Q: What is the target, and where does the binder sit?

A: It is thioredoxin domain-containing protein 17. The binder, a nanobody, sits mainly on its C-terminal stretch, where charged side chains surround a hydrophobic patch. All structures and binding outcomes here are computed, not measured.

Q: Here is the target: MAHYEEVNVRGYDEFCQAVSERKGKDIFAYFSGDKDASGKSWCPDCVTAEPIVRGQMSHLPEGSVFIYCQVGERAYWKDSTNAFKKTLKLSGVPTLLRYGTPQKLVEEECFKADLVRMMFTED

And the starting nanobody: QVQLQESGGGLVQPGGSLRLSCAASGSDFGGGNMGWYRQAPGKQREPVAISNSDGIPFYAEPVKGRFTISRDNAQNKVYLQMNSLKPEDTAVYYCWLFEKGSKKDSWGQGTQVTVSS

Here is the predicted structure of the unmutated complex.
Amino acid sequence: MAHYEEVNVRGYDEFCQAVSERKGKDIFAYFSGDKDASGKSWCPDCVTAEPIVRGQMSHLPEGSVFIYCQVGERAYWKDSTNAFKKTLKLSGVPTLLRYGTPQKLVEEECFKADLVRMMFTED
Amino acid sequence: QVQLQESGGGLVQPGGSLRLSCAASGSDFGGGNMGWYRQAPGKQREPVAISNSDGIPFYAEPVKGRFTISRDNAQNKVYLQMNSLKPEDTAVYYCWLFEKGSKKDSWGQGTQVTVSS
Repeated sequence: MAHYEEVNVRGYDEFCQAVSERKGKDIFAYFSGDKDASGKSWCPDCVTAEPIVRGQMSHLPEGSVFIYCQVGERAYWKDSTNAFKKTLKLSGVPTLLRYGTPQKLVEEECFKADLVRMMFTED
Repeated sequence: QVQLQESGGGLVQPGGSLRLSCAASGSDFGGGNMGWYRQAPGKQREPVAISNSDGIPFYAEPVKGRFTISRDNAQNKVYLQMNSLKPEDTAVYYCWLFEKGSKKDSWGQGTQVTVSS
């Protein structure tokens, strides 16, 4: 059973703050379109991917951080100048990445439990 | 239909090297996820090395540092360079493709790799 910290943030500024507070830790970040009042994301792929990603979280390294980041409303995300696209170079949602490395899974790549597990089990 | 053809398997001594090759035909698969799985006798098929749609490599822990995946999108090929081979690497190695958009896996027929003295 892996011991990891889960952090929930919304928007780019909160994401950056969460990262800055956890320097030196293994940080895995999952970016999803915002959930509505019923808890459902506007992003169909994010709805599909989330249970698959969560199903592999027992494989996270001991002492790692998992950041769940809502990227904003659909209109904000579709604006190509949003901070996630400009600064983090995200090309789509969902995205699962290991912060500070080139390792990432984008959109339907997050549907493959084997790929998610490989990312979590780096060593 | 995408078709995958592996080559390069064989018998090799411990510490030796092999290079697996996989040729894809039937569509332009640039930008898809490609890689290698393996299945040892009595075990489940497991991922070995994957090159994602951005060309970023992922390796299973037992092969990290010993195996290298590469791809040639112009020739629709993916390669697995296997160095420092161990008896535990003995398996049938399958080329794998996950096409963007279709969300379907495609598999090669497999190529046997046997590491034995």

How are residues identified?

A: Numbering is sequential along each chain, without an antibody scheme. Residues are the binder's unless marked as the target's.

Q: Asp28 in CDR1 has no steady contact, and Asn52 in CDR2 hydrogen-bonds to the backbone of target Lys104. Predict the consequence of D28T+N52T for engagement.

A: Probably stronger engagement, making this the running best. Thr28 also lacks a steady contact, while Thr52 rests against target Glu109. That packing may help, but neither substitution is tested alone.

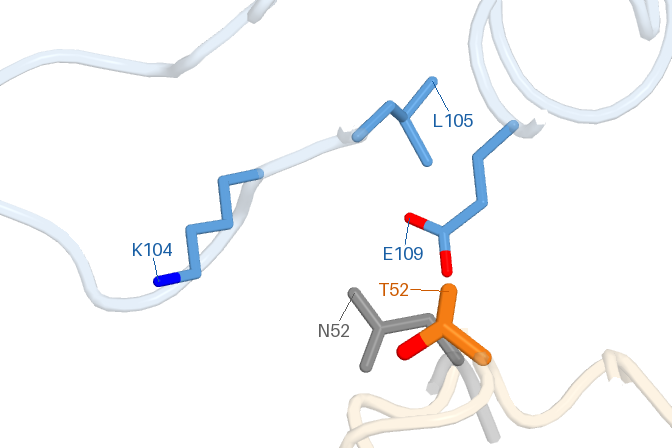
N52T is shown with the old side chain gray, the new one orange, and target Lys104, Leu105 and Glu109 blue. Dashes in these pictures mark polar contacts in a single prediction; the text follows the consensus of the predictions, so the two can differ.

Q: Ser53 in CDR2 hydrogen-bonds to target Glu109 through both backbone and side chain. What happens to binding in the S53A mutant?

A: It likely stays put, and Ser53 remains. Alanine only grazes the glutamate, suggesting those bonds are dispensable.

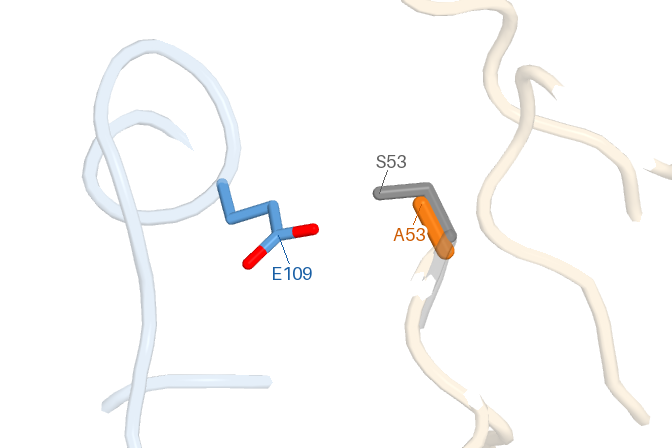
S53A is shown beside target Glu109.

Q: Asn33 in CDR1 lies against target Glu109, and Asp105 in CDR3 forms a salt bridge with target Lys112. What consequence does N33Y+D105S have?

A: Predicted binding becomes far weaker. The binder cannot be placed reliably, so its contacts are unknown. Tyrosine's bulk, the missing negative charge, or both could be responsible.

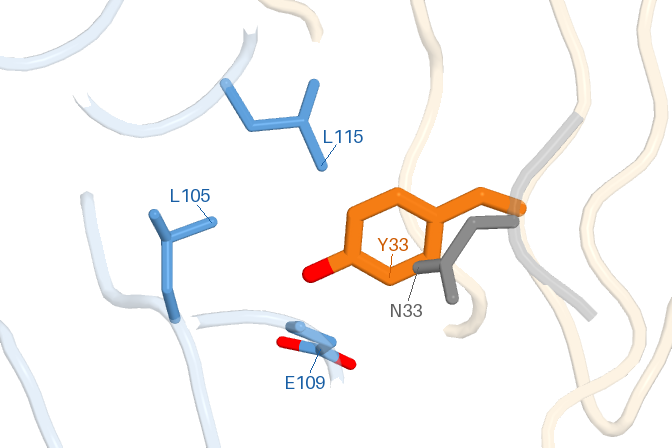
N33Y is shown with target Leu105, Glu109 and Leu115.

Q: Ser53 bonds to target Glu109, and Ile56 in CDR2 touches target Lys104. Does S53T+I56T strengthen binding?

A: No, predicted binding gets much weaker. Thr53 has no steady contact, Thr56 shifts to target Gln103, and Phe98 loses target Glu108. The pair may unsettle how CDR2 sits.

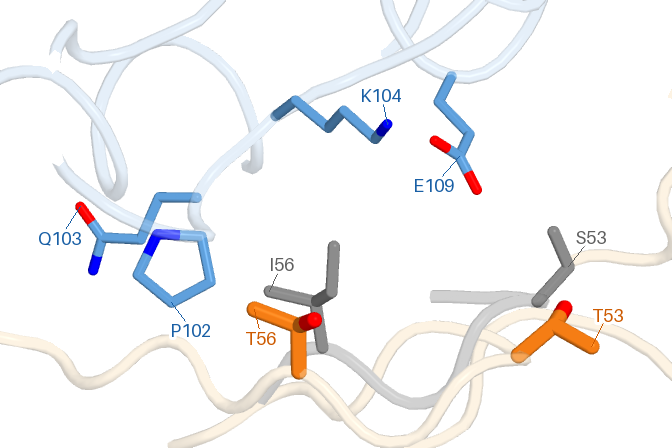
S53T+I56T is shown with target Gln103, Lys104 and Glu109.

Q: Phe58 in CDR2 covers target Gln103, Leu105, Met118 and Met119. Is the F58L mutant worth pursuing?

A: Not for binding, which is predicted to be unchanged, so the running best stands. Leucine retains only target Met118, while contacts elsewhere come and go. The aromatic ring appears unnecessary.

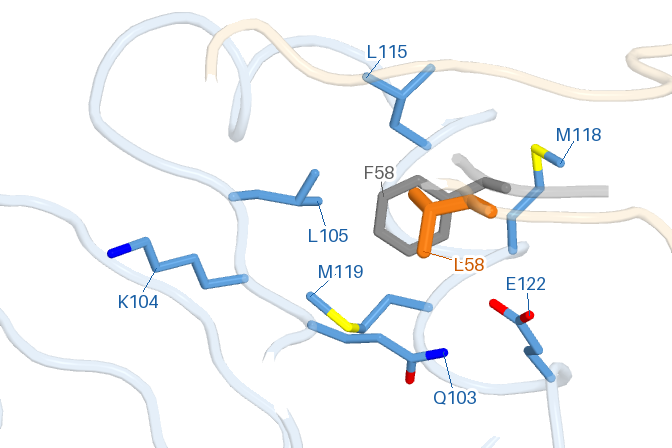
F58L is shown with target Gln103, Leu105, Met118 and Met119.

Q: Gly30 in CDR1 has no steady contact, and Lys100 in CDR3 brushes target Glu108. Is it true that G30I+K100P would leave binding unaffected?

A: No, predicted binding would drop sharply. Contacts at both positions are unchanged and others appear elsewhere, so they do not explain it. Losing glycine's flexibility or adding proline's rigidity may strain a loop.

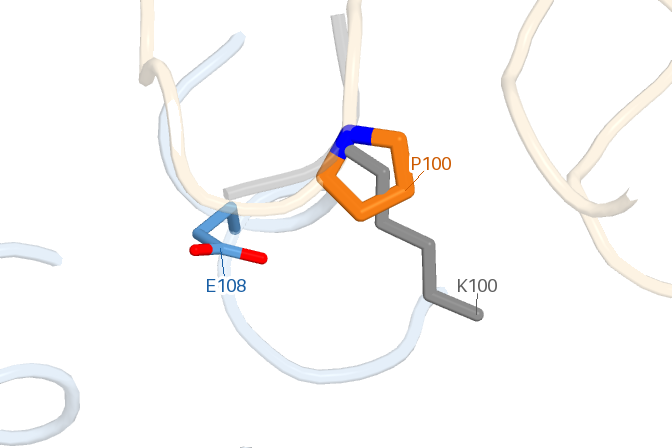
K100P is shown beside target Glu108.

Q: Gly32 in CDR1 lacks a steady contact, and Phe58 still covers its patch. What do you predict for G32N+F58L?

A: Probably stronger engagement, and this becomes the running best. Asn32 finds no steady partner, while Leu58 meets target Met118 and Met119. Since F58L alone is neutral, G32N seems to make the difference, perhaps by shaping CDR1.

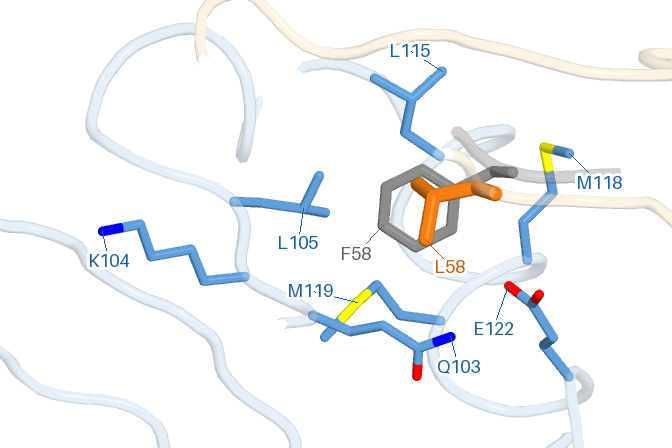
F58L is shown with target Leu105, Leu115, Met118 and Met119.

Q: Asn33 rests against target Glu109. What happens to binding with N33V?

A: It likely goes up, and Val33 joins the running best. Valine keeps that contact, while Trp96 gains packing against target Lys112 and Lys100 against target Glu109. A compact nonpolar side chain may let CDR3 settle closer.

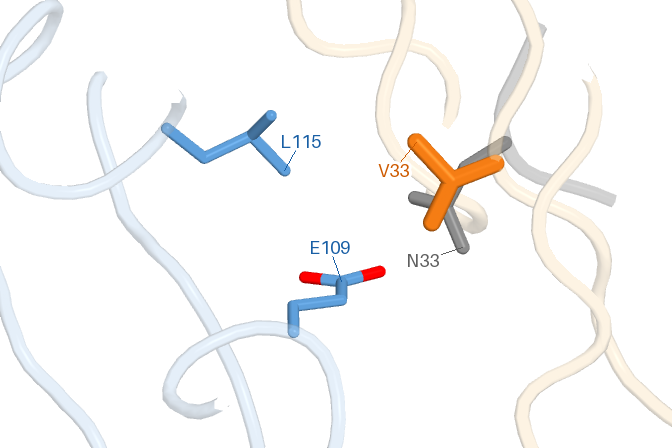
N33V is shown with target Glu109 and Leu115.

Q: Ser53 bonds to target Glu109, and Gly101 in CDR3 grazes target Glu108. What consequence does S53T+G101R have?

A: Essentially none is predicted, and neither is kept. Thr53 preserves serine's bonds, and Arg101 has no steady partner. Threonine can evidently fit here, so the S53T+I56T loss may reflect Thr56 or that earlier background.

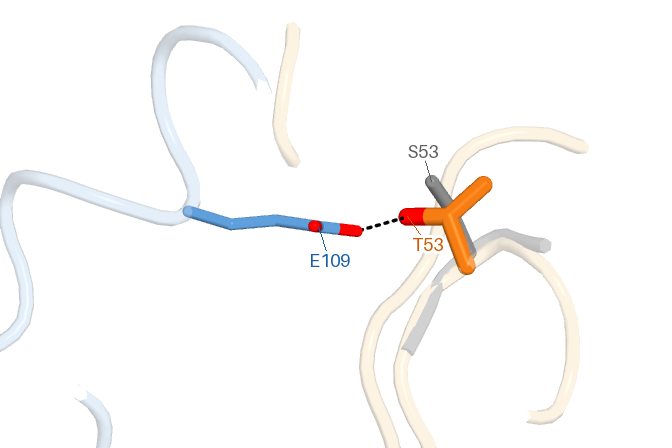
S53T is shown beside target Glu109.

Q: Does S53N, replacing the hydroxyl that bonds to target Glu109 with an amide, strengthen binding?

A: No, predicted binding stays about the same, and serine remains. Asn53 keeps only the backbone bond, again suggesting the hydroxyl adds little.

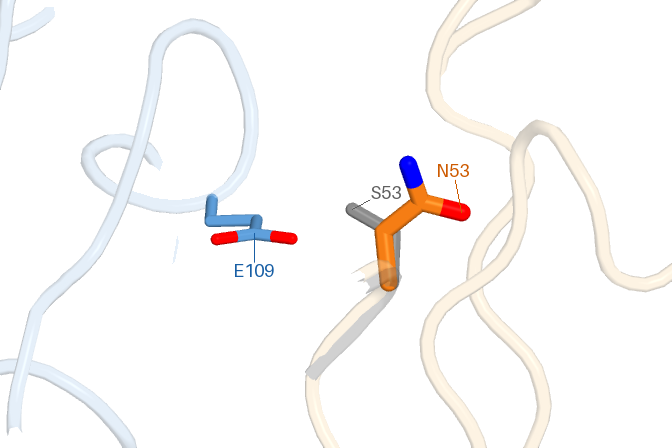
S53N is shown beside target Glu109.

Q: Asp105 pairs with target Lys112. Is the D105R mutant worth pursuing?

A: No, it is predicted to bind far worse. Arginine puts a positive charge beside that lysine, probably turning attraction into repulsion. New polar contacts from Lys100 and Gly101 do not compensate.

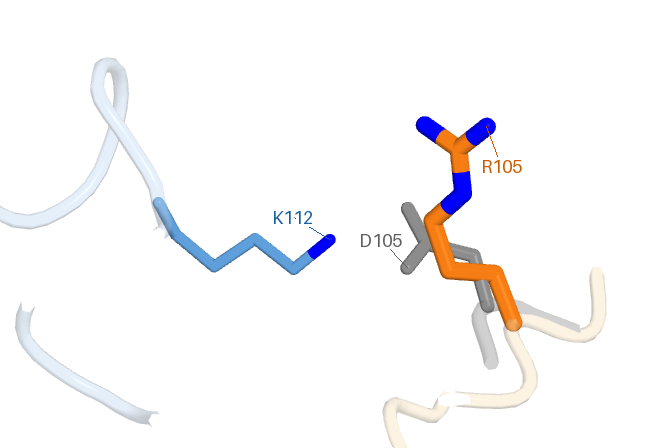
D105R is shown beside target Lys112.

Q: In CDR2, Ile50 lies against target Leu115 and Met118, and Tyr59's backbone bonds to target Glu122. Would I50V+Y59K leave binding unaffected?

A: Yes, essentially unaffected in the prediction, and neither is adopted. These contacts all persist, plausibly because valine is still hydrophobic and a backbone bond needs no particular side chain.

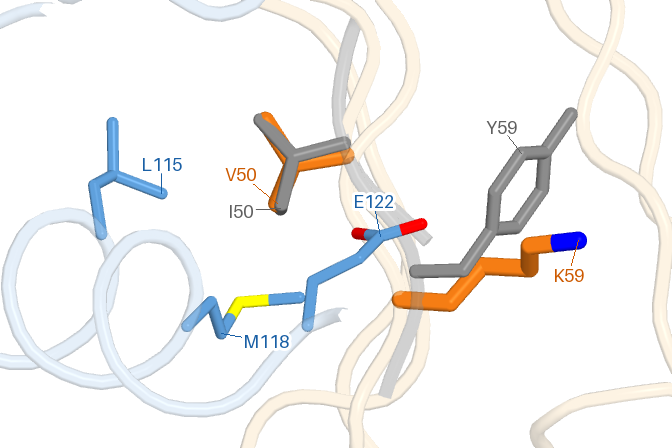
I50V+Y59K is shown with target Leu115, Met118 and Glu122.

Q: Return to Ser53 and its bonds to target Glu109. Predict the consequence of S53E.

A: Probably no change in engagement, so serine stays. Glu53 keeps the backbone bond but brings like charges together. Gains elsewhere, including a salt bridge from Lys100 to target Glu109, may offset the repulsion.

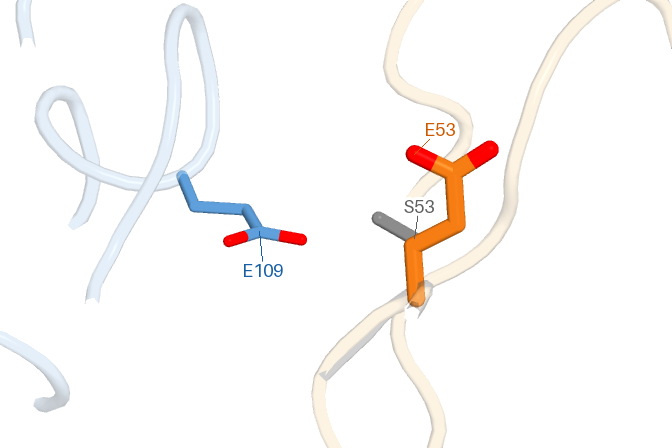
S53E is shown beside target Glu109.

Q: Pro57 in CDR2 brushes target Glu122, and Phe98 in CDR3 lies across target Glu108 and Lys112. What happens to binding with P57S+F98P?

A: It likely goes down steeply. Ser57 keeps the light touch, but Pro98 retains only target Lys112, and Lys100 loses its packing against target Glu108 and Glu109. Proline may distort CDR3, though Ser57 could also contribute.

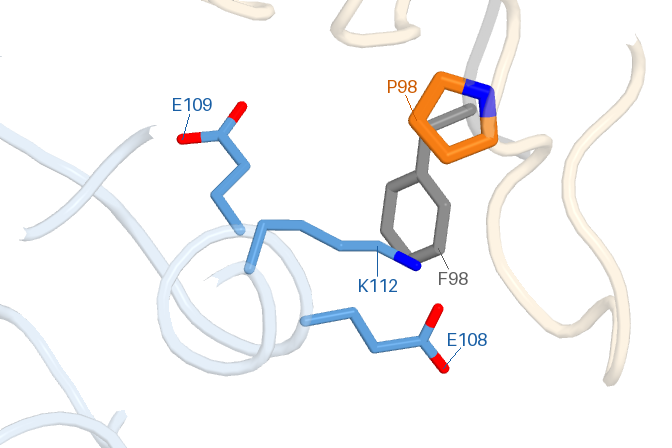
F98P is shown with target Glu108, Glu109 and Lys112.

Q: Ile50 touches target Leu115 and Met118, and Leu58 touches target Gln103, Met118 and Met119. What consequence does I50T+L58S have?

A: Predicted binding is about unchanged, and the running best stands. Thr50 retains target Leu115, and Ser58 retains target Met118. New hydrogen bonds to target Gln103, from Ser58 and the Pro57 backbone, may make up for lost packing.

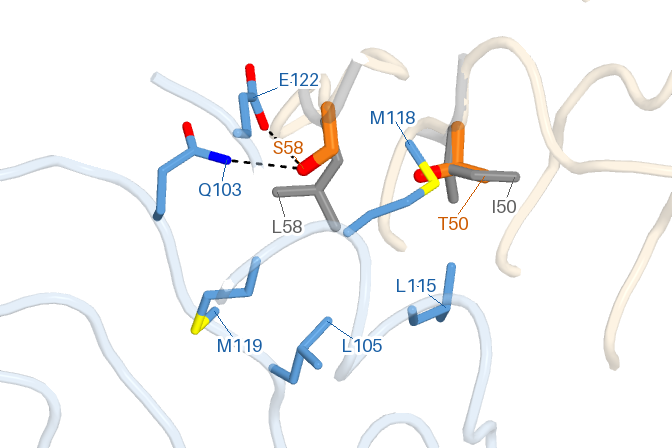
I50T+L58S is shown with target Gln103, Leu115, Met118 and Met119.

Q: Leu58 has those same partners, and Lys103 in CDR3 rests against target Glu108 and Phe111. Does L58R+K103P strengthen binding?

A: No, predicted binding gets far weaker. Arg58 touches target Gln103, Met118 and Glu122 and bonds to the backbone of target Lys104, but Asp54 and Ile56 lose that lysine. Pro103 has no steady contact. Arginine may displace CDR2, proline may bend CDR3, or both.

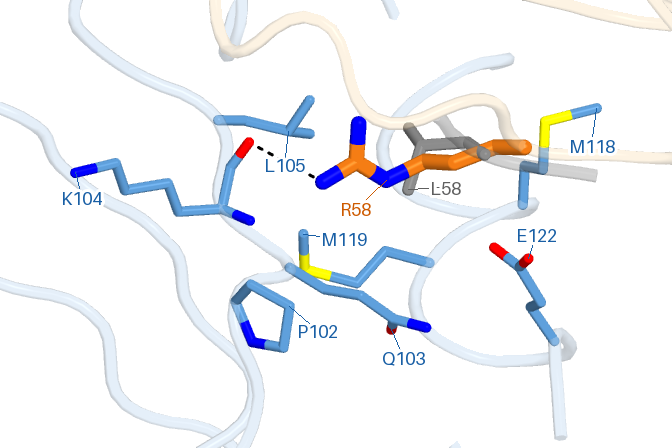
L58R is shown with target Gln103, Lys104, Met118 and Glu122.

Q: Which design is best overall?

A: The one carrying D28T+G32N+N33V+N52T+F58L, predicted to bind far better than the start, with a confidently modelled interface: QVQLQESGGGLVQPGGSLRLSCAASGSTFGGNVMGWYRQAPGKQREPVAISTSDGIPLYAEPVKGRFTISRDNAQNKVYLQMNSLKPEDTAVYYCWLFEKGSKKDSWGQGTQVTVSS

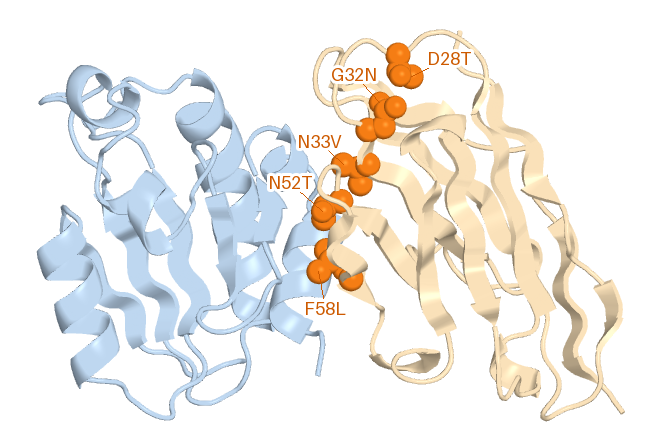
The final complex is shown with the target pale blue, the binder pale orange and the substituted side chains as orange spheres.

Q: What does this target want from a binder?

A: The predictions favor an acidic residue at 105 facing target Lys112, compact Val33 against target Glu109, and Asn32 and the Thr28/Thr52 pair in the loops. Phe98, Lys100 and Lys103 supply aromatic and long side chains around target Glu108. Ile56 and acidic Asp54 meet target Lys104. Framework Tyr37 and Lys64 bond to target Asp114 and Glu122, respectively, though they and Asp54 are never varied.

Ile50 and Leu58 cover the hydrophobic patch around target Met118 but tolerate smaller side chains, and position 53 is permissive. The predictions disfavor arginine at 105. Tyr33, Thr56 and prolines at 98, 100 or 103 also warrant caution, although each appears only alongside another substitution.